# A minibinder against a PA2169 family four-helix bundle

The starting design was a 64-residue minibinder of three helices, modelled with its second and third helices lying against a PA2169 family four-helix-bundle protein from Chryseolibacter's relative Chryseosolibacter.

Target sequence: MKPDNELIGILNDLIRINHDRTEGYQKAVEELKPTDIDLRTMFTNAASASVQYANDLAAEVRNLGGDPSSDSTQSGKIYRVWMDIRSGVSARDRKSILSLCEFGEDAALRVYRLSLEDEVPMPRDVRELIEEQKHSIQAMHDTVKRHRDMQETVKP

Starting binder sequence: SREERYRRMARIIFDFYKEAEKDSPDEAIEVVKSLIKSLLESGEFDFDEMEEVVRELIELILKQ

Predicted starting complex, target first:
Amino acid sequence: MKPDNELIGILNDLIRINHDRTEGYQKAVEELKPTDIDLRTMFTNAASASVQYANDLAAEVRNLGGDPSSDSTQSGKIYRVWMDIRSGVSARDRKSILSLCEFGEDAALRVYRLSLEDEVPMPRDVRELIEEQKHSIQAMHDTVKRHRDMQETVKP
Amino acid sequence: SREERYRRMARIIFDFYKEAEKDSPDEAIEVVKSLIKSLLESGEFDFDEMEEVVRELIELILKQ
């Protein structure tokens, strides 16, 4: 009988990814023009959703007797460093911001997919939580990608 | 090829990242920041090219 340490590790990886999503979308809002109301609203909602996802995952970690992570990932920190450097040159480029957000969502979805493919035994309710969060993140990824692709059709 | 150039640079930055990470995860972030800024200032990579390098670097770090 294996302890729940491996499952706690998976859940904490997802918590860190959601901290990355929250911080990444908040930074993206800061780099948009005040007049980009549509994207600012969409990104603010995405950041709020990831706060809730991290909280729900943290509740499961505590139920298993673990300590929820309060950290983010090193790759996410580098992502945000790049956003800072880029914003010093072209903070108002909607397509560039959307491309970075789409890339960030791809990375998050990969971690969710690998978590669900892991061989570690997982209670059904925990699996369903991860699947629901992944589905919502996929929807945001597709929305971000669609908005990015619309930027090219507007710039003849 | 351009993709090989970007992957090669990402690997170089990743190697510096890993060495600095041994001392401090925070220092490793600063090393990456400094390298990116230096490459942009030298003109060796423009912003679009550097973004591709950063994407490759993030993939390497995420997979470790």
């Amino acid at each position: 009988m294996k302890p729940d340490n491996e499952l706690i590790g998976i859940l904490n990886d997802l918590i860190r990814i959601n901290h990355d999503r929250t911080e990444g979308y908040q930074k993206a809002v800061e780099e948009l023009k005040p007049t980009d109301i549509d994207l600012r609203t969409m990104f603010t909602n995405a950041a709020s959703a990831s706060v809730q996802y991290a909280n729900d995952l943290a509740a499961e970690v505590r139920n298993l007797g673990g300590d929820p992570s309060s950290d983010s990932t090193q790759s996410g920190k580098i992502y945000r460093v790049w956003m800072d450097i880029r914003s010093g040159v072209s903070a108002r480029d909607r397509k560039s911001i959307l491309s970075l957000c789409e890339f960030g969502e791809d990375a998050a979805l990969r971690v969710y997919r690998l978590s669900l493919e892991d061989e570690v035994p997982m209670p059904r309710d925990v699996r369903e939580l991860i699947e629901e969060q992944k589905h919502s993140i996929q929807a945001m990824h597709d929305t971000v990608k669609r908005h990015r692709d619309m930027q090219e059709t507007v710039k003849p | 090829s351009r993709e090989e150039r970007y992957r090669r640079m990402a690997r170089i930055i990743f190697d510096f990242y890993k060495e600095a990470e041994k001392d401090s995860p925070d220092e490793a972030i600063e090393v990456v920041k400094s390298l990116i800024k230096s490459l942009l200032e030298s003109g060796e990579f423009d912003f679009d090219e550097m973004e591709e390098v950063v994407r490759e670097l993030i993939e390497l770090i995420l997979k470790q």

Residues numbered above 64 belong to the target, and the rest to the binder unless stated otherwise. At one end of the interface, Y17 and the backbone of P25 hydrogen-bonded to Q74, while Y17, I29 and V32 covered I78. In the middle, I36, L40, F47, M50, E51 and V54 surrounded W82, with D48 and E51 forming salt bridges to R86. Farther along helix 3, I58 rested on Y79 and F103.

All structures and binding effects described here came from computer modelling, with nothing measured. Each step changed the best design so far, called the reference.

## Along helix 3

Step 1 combined F to D at position 47, L to T at 57 and L to Y at 62, for a large predicted loss. F47 had lain against W82, R86 and V89, while the two leucines had only grazed the target. The variant could not be placed reliably, so its contacts offered no explanation, and the starting design remained the reference.

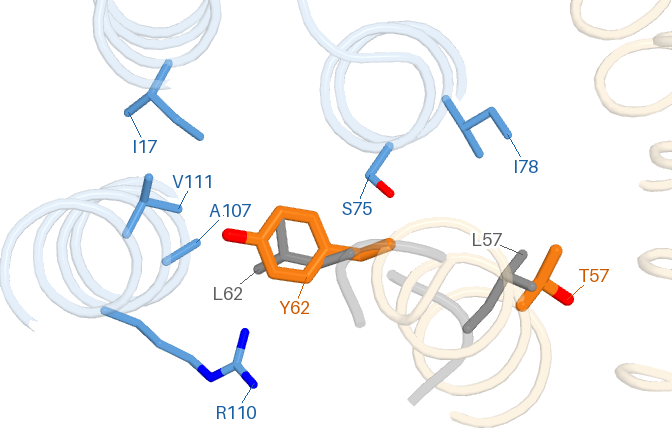
L to Y at 62 and L to T at 57 near target S75, I78, A107, R110 and V111, with old side chains gray, new ones orange and target residues blue. Here and below, any dashes link polar atoms that lie close in one sampled model; the discussion ignores those that don't recur across predictions.

Step 2, E to G at position 51, gave a poorer predicted binder. The glutamate had both leaned on W82 and paired with R86. Glycine hardly reached the tryptophan, and L40 lost its contact there too. The missing side chain probably mattered, though glycine can also loosen a helix.

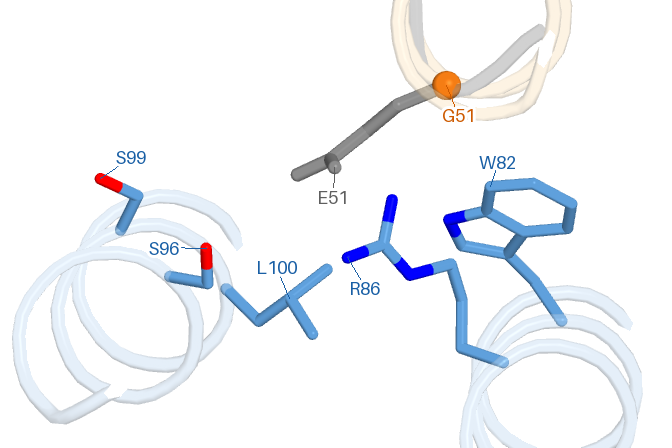
E to G at 51, with target W82, R86 and L100.

In step 3, E to R at position 51, R to K at 55 and L to F at 62 were strongly disfavored by the calculation. There were new contacts: K55 paired with D106, and F62 reached the target's D13, V111 and L114. But neither position 51 nor D48 still paired with R86, and Y17 came off I78. Reversing a charge beside a target arginine was a plausible cost, although it was not tested alone.

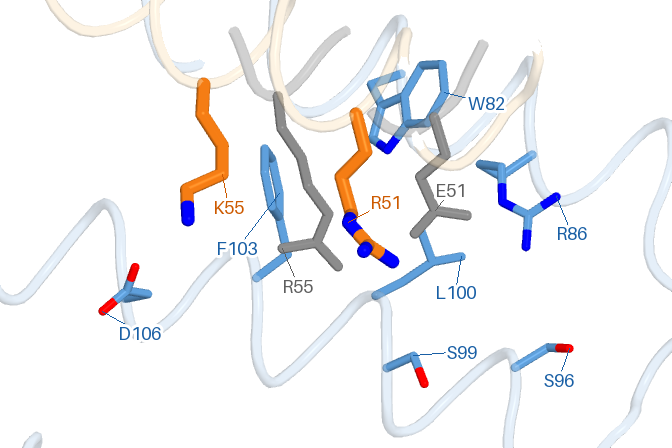
E to R at 51 and R to K at 55, with target W82, R86, F103 and D106.

Step 4 changed L to M at position 62, and the design was predicted to bind better. Leucine had skimmed the patch formed by S75, A107, R110 and V111. Methionine settled against A107 and R110, and I61 picked up I78. A longer, unbranched, nonpolar chain seemed able to reach a surface that leucine could not fill. This variant became the reference.

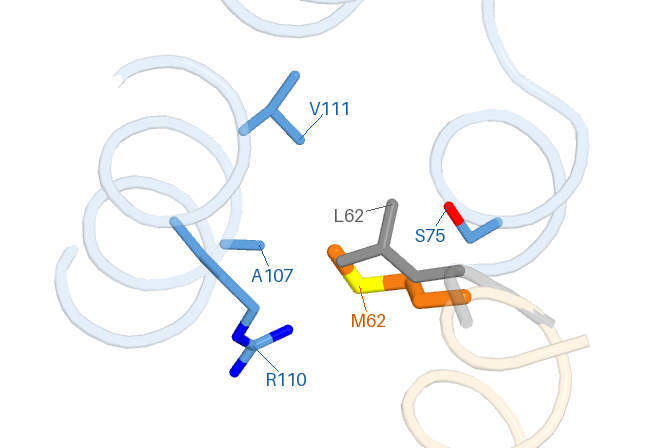
L to M at 62, with target S75, A107, R110 and V111.

Step 5 brought together L to I at position 40, E to D at 51 and E to F at 59, producing a much poorer predicted binder. F59 gained a contact with R110, but I40 largely withdrew from W82. D51 kept the R86 salt bridge and hydrogen-bonded to W82, yet lacked the packing that glutamate now made on W82 and L100. Keeping the negative charge was not enough in this combination.

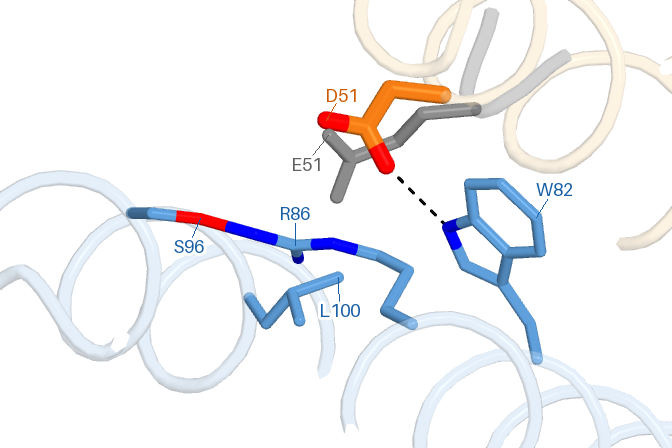
E to D at 51, with target W82, R86 and L100.

## Around Q74 and R110

For step 6, the substitutions were P to S at position 25, I to Y at 61 and M to Q at 62, and the predicted loss was large. The backbone hydrogen bond from position 25 to Q74 disappeared, as did I29's contact with that glutamine, although Y61 now touched it. Q62 traded methionine's packing on A107 and R110 for a hydrogen bond to the A107 backbone and contact with V111. Either site could have been responsible.

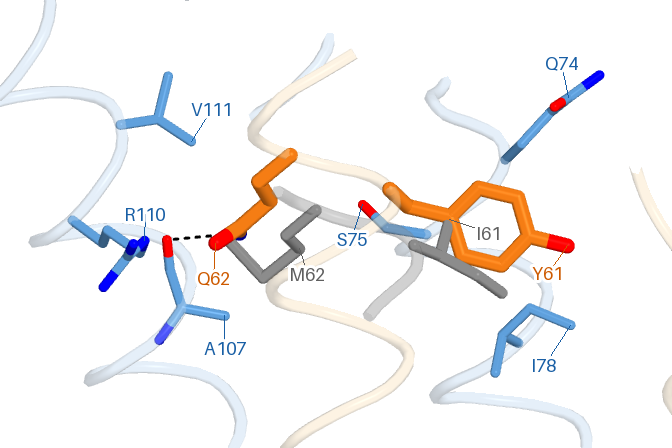
M to Q at 62 and I to Y at 61, with target Q74, S75, I78, A107 and V111.

Step 7, Y to F at position 17, left predicted binding essentially unchanged, and the reference was retained. Removing the hydroxyl removed its hydrogen bond to Q74, but the ring still lay against Q74 and I78. E21 supplied a new hydrogen bond to Q74, while I61 slipped off I78. The hydroxyl appeared dispensable, perhaps because another residue could stand in.

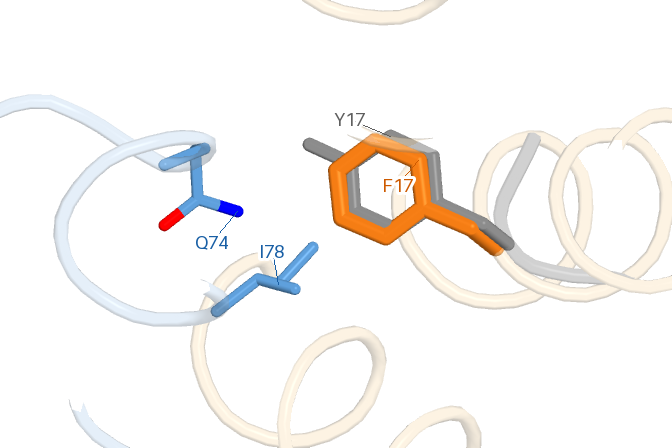
Y to F at 17, with target Q74 and I78.

Step 8 made R to K at position 55, I to V at 61 and K to D at 63, a set favored by the calculation. K63 had made no lasting contact, whereas D63 formed a salt bridge with R110, an electrostatically sensible pairing. V61 added Q74 to its contacts with S75 and I78, and both L57 and I58 closed onto I78. K55 stayed on F103 without arginine's hydrogen bond to S99. The gain belonged to the set, and all three substitutions were carried forward.

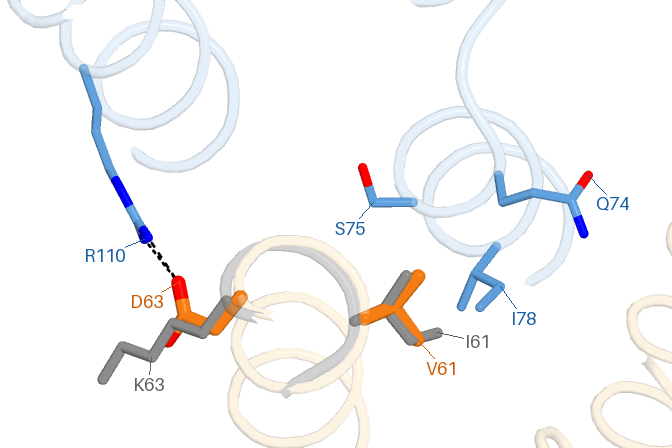
I to V at 61 and K to D at 63, with target Q74, S75, I78 and R110.

## The surface around W82 and I78

Step 9 introduced F to A at position 16, L to V at 40 and F to P at 47, yielding a better predicted binder. Position 16 had no stable contact before or after. V40 only brushed W82, I85 and V89, and P47 kept just R86 among phenylalanine's partners. Meanwhile, E51 switched its salt bridge from R86 to R92, and L57 left I78. Thinner packing did not readily explain a gain; the smaller residues may have let the helices sit differently. This became the new reference.

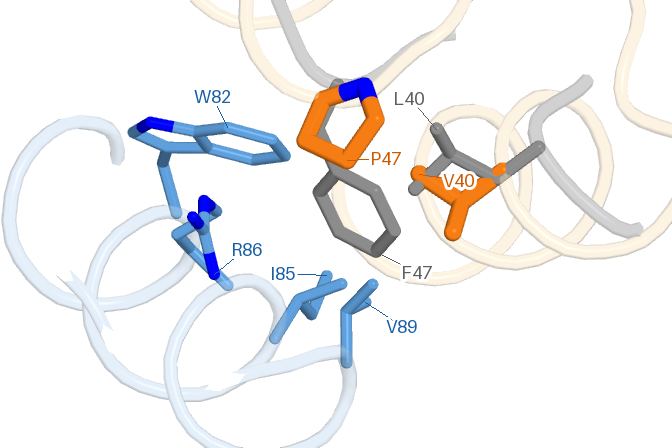
F to P at 47 and L to V at 40, with target W82, I85, R86 and V89.

In step 10, I to T at position 29, I to L at 36 and V to E at 54 brought a large predicted loss. The original residues had covered I78, W82 and I85, and no trustworthy arrangement emerged without them. Putting a charge where V54 had met the tryptophan was one likely penalty, and making position 29 more polar was another.

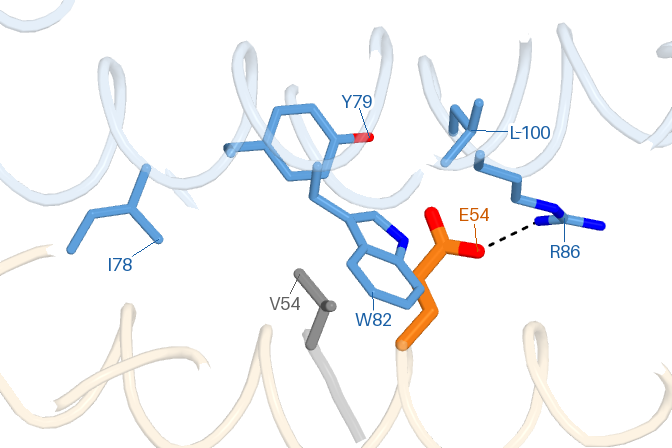
V to E at 54, with target I78, Y79, W82 and R86.

With step 11, E to L at position 51, the design was predicted to bind worse. Leucine still lay on W82, but gave up the hydrogen bond to it, the L100 contact and the R92 salt bridge. P47 also left R86, though V40 gained V89. Together with the glycine result, this suggested that the site rewarded glutamate's combination of reach and a charged tip.

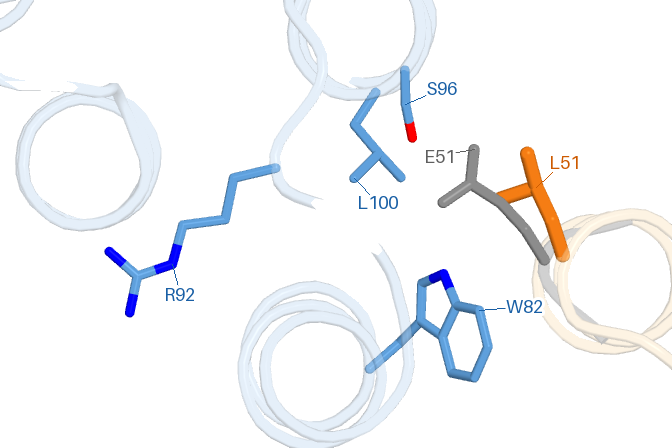
E to L at 51, with target W82, R92 and L100.

Step 12 was a single substitution, I to N at position 58, and the calculation strongly disfavored it. Isoleucine had nestled among I78, Y79 and F103; with asparagine, the model found no dependable binding position. An amide in such nonpolar surroundings would probably give up water without finding good hydrogen-bond partners.

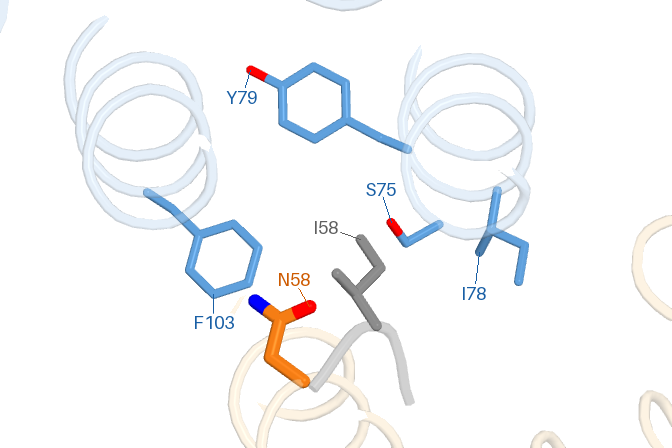
I to N at 58, with the variant laid onto the earlier design's pose beside target I78, Y79 and F103.

Step 13 tried I to Y at position 29, V to W at 40 and P to F at 47, and predicted binding fell sharply. W40 and F47 both packed on W82, but I36 lost W82 and I85. Y29 shifted from Q74 and I78 toward V81, and Y17 also lost I78. The added bulk may have displaced residues that already fitted well.

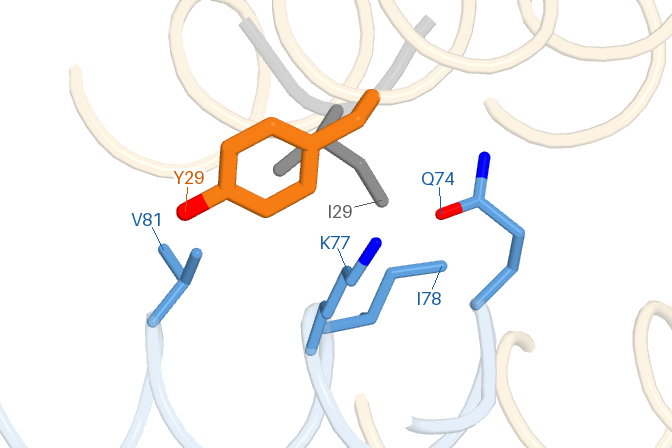
I to Y at 29, with target Q74, K77, I78 and V81.

Step 14, with Y to L at position 17, I to S at 29 and I to V at 36, gave a far poorer predicted binder. L17 scarcely met I78, S29 packed only on V81, and V36 retained I85 but not W82. The hydrogen bonds from positions 17 and 25 to Q74 vanished as well. Smaller side chains apparently left this stretch poorly covered, despite new contacts from K33 and L57.

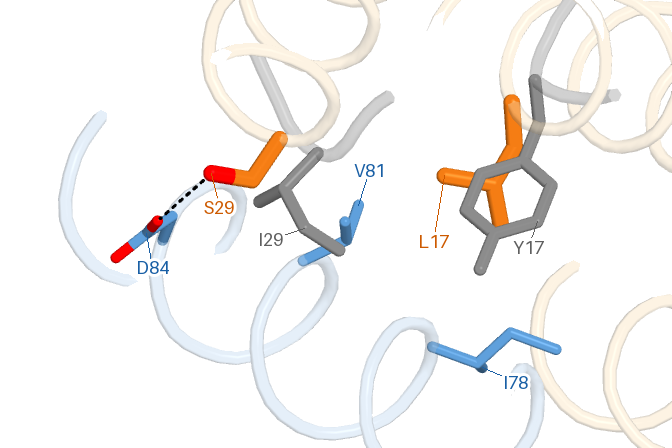
I to S at 29 and Y to L at 17, with the old binder laid onto the new pose near target I78, V81 and D84.

## Across the interface to F103

In step 15, Y to W at position 17, A to S at 28 and M to R at 62 led to a large predicted loss. S28 gained a hydrogen bond to Q74, but those from positions 17 and 25 were lost, and W17 missed I78. R62 replaced methionine's packing with a positive charge close to R110, probably a repulsive pairing. Salt bridges to R86 returned, while the one to R92 disappeared.

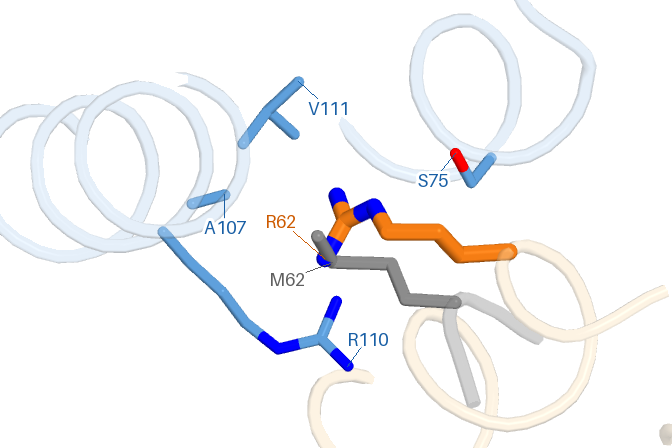
M to R at 62, with target S75, A107, R110 and V111.

Step 16 combined K to I at position 37, E to F at 51 and V to Y at 61, and was predicted to bind much worse. I37 kept lysine's contact with I85. F51 spread over W82, S99 and L100, but could make neither glutamate's hydrogen bond nor its salt bridge. Y61, P25 and I29 all lost hold of Q74, suggesting a disturbance at that end too.

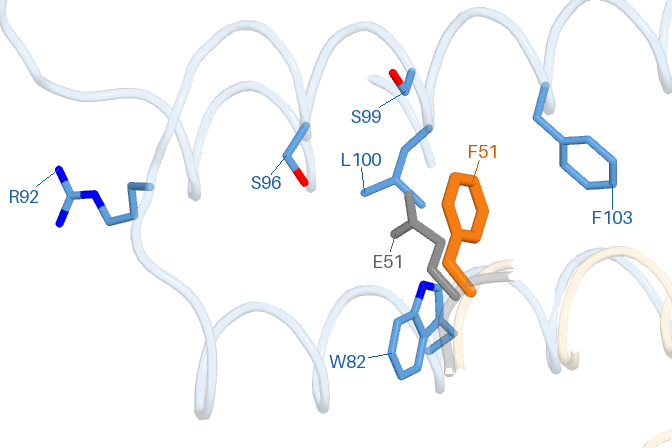
E to F at 51, with target W82, R92, S99 and L100.

The calculation heavily disfavored step 17: V to M at position 32, V to E at 40 and M to Q at 50. V32 had rested on I78 and M50 on W82, with V40 at the edge of that patch. The variant's placement was too uncertain to interpret. Adding polar groups beside W82 and I85 may have been costly, though the change at 32 could also have contributed.

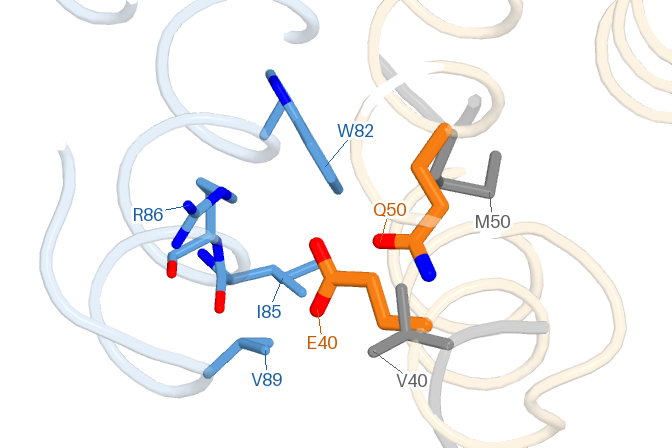
V to E at 40 and M to Q at 50, with the variant laid onto the earlier design's pose near target W82, I85 and V89.

Step 18, K to R at position 55, produced no appreciable predicted gain or loss, so lysine stayed. Both side chains lay on F103, and arginine's restored hydrogen bond to S99 brought no evident benefit. This suggested that the gain in step 8 had come mainly from position 61, position 63 or both.

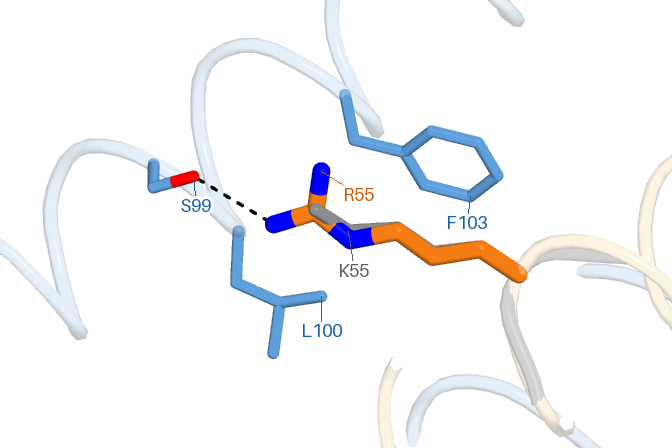
K to R at 55, with target S99, L100 and F103.

## The whole interface

The best design overall came from step 9 and included the substitutions from steps 4 and 8. It carried A16, V40, P47, K55, V61, M62 and D63, had a confidently modelled interface, and was predicted to bind far better than the start.

Final binder sequence: SREERYRRMARIIFDAYKEAEKDSPDEAIEVVKSLIKSLVESGEFDPDEMEEVVKELIELVMDQ

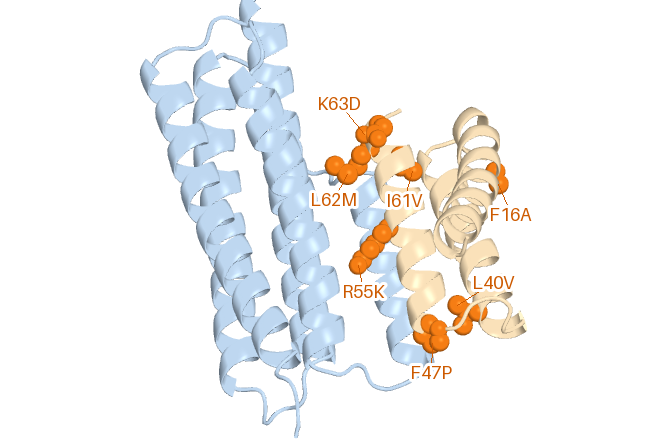
The final complex, with the target pale blue, the binder pale orange and side chains that differ from the start shown as orange spheres.

The predictions favored close nonpolar coverage of target I78, Y79, W82, I85 and F103. The clearest single case was I58, with I29, V32, I36, M50 and V54 supported only by combined substitutions. They also favored glutamate at 51, within reach of W82 and a target arginine, and methionine at 62 against A107 and R110. Position 17 accepted Y or F over I78, and position 55 accepted K or R over F103. Valine at 61, aspartate at 63 facing R110, and the smaller residues at 16, 40 and 47 were favored as groups.

The predictions argued against a polar residue at 58 and against losing glutamate's charged side chain at 51. With less certainty, they discouraged polar or charged groups on the nonpolar patch, positive charge beside R110, and bulky aromatics at 29, 40 and 61. What they favored was side chains sized and charged to suit their neighbors, leaving the existing fit around Q74, I78 and W82 intact.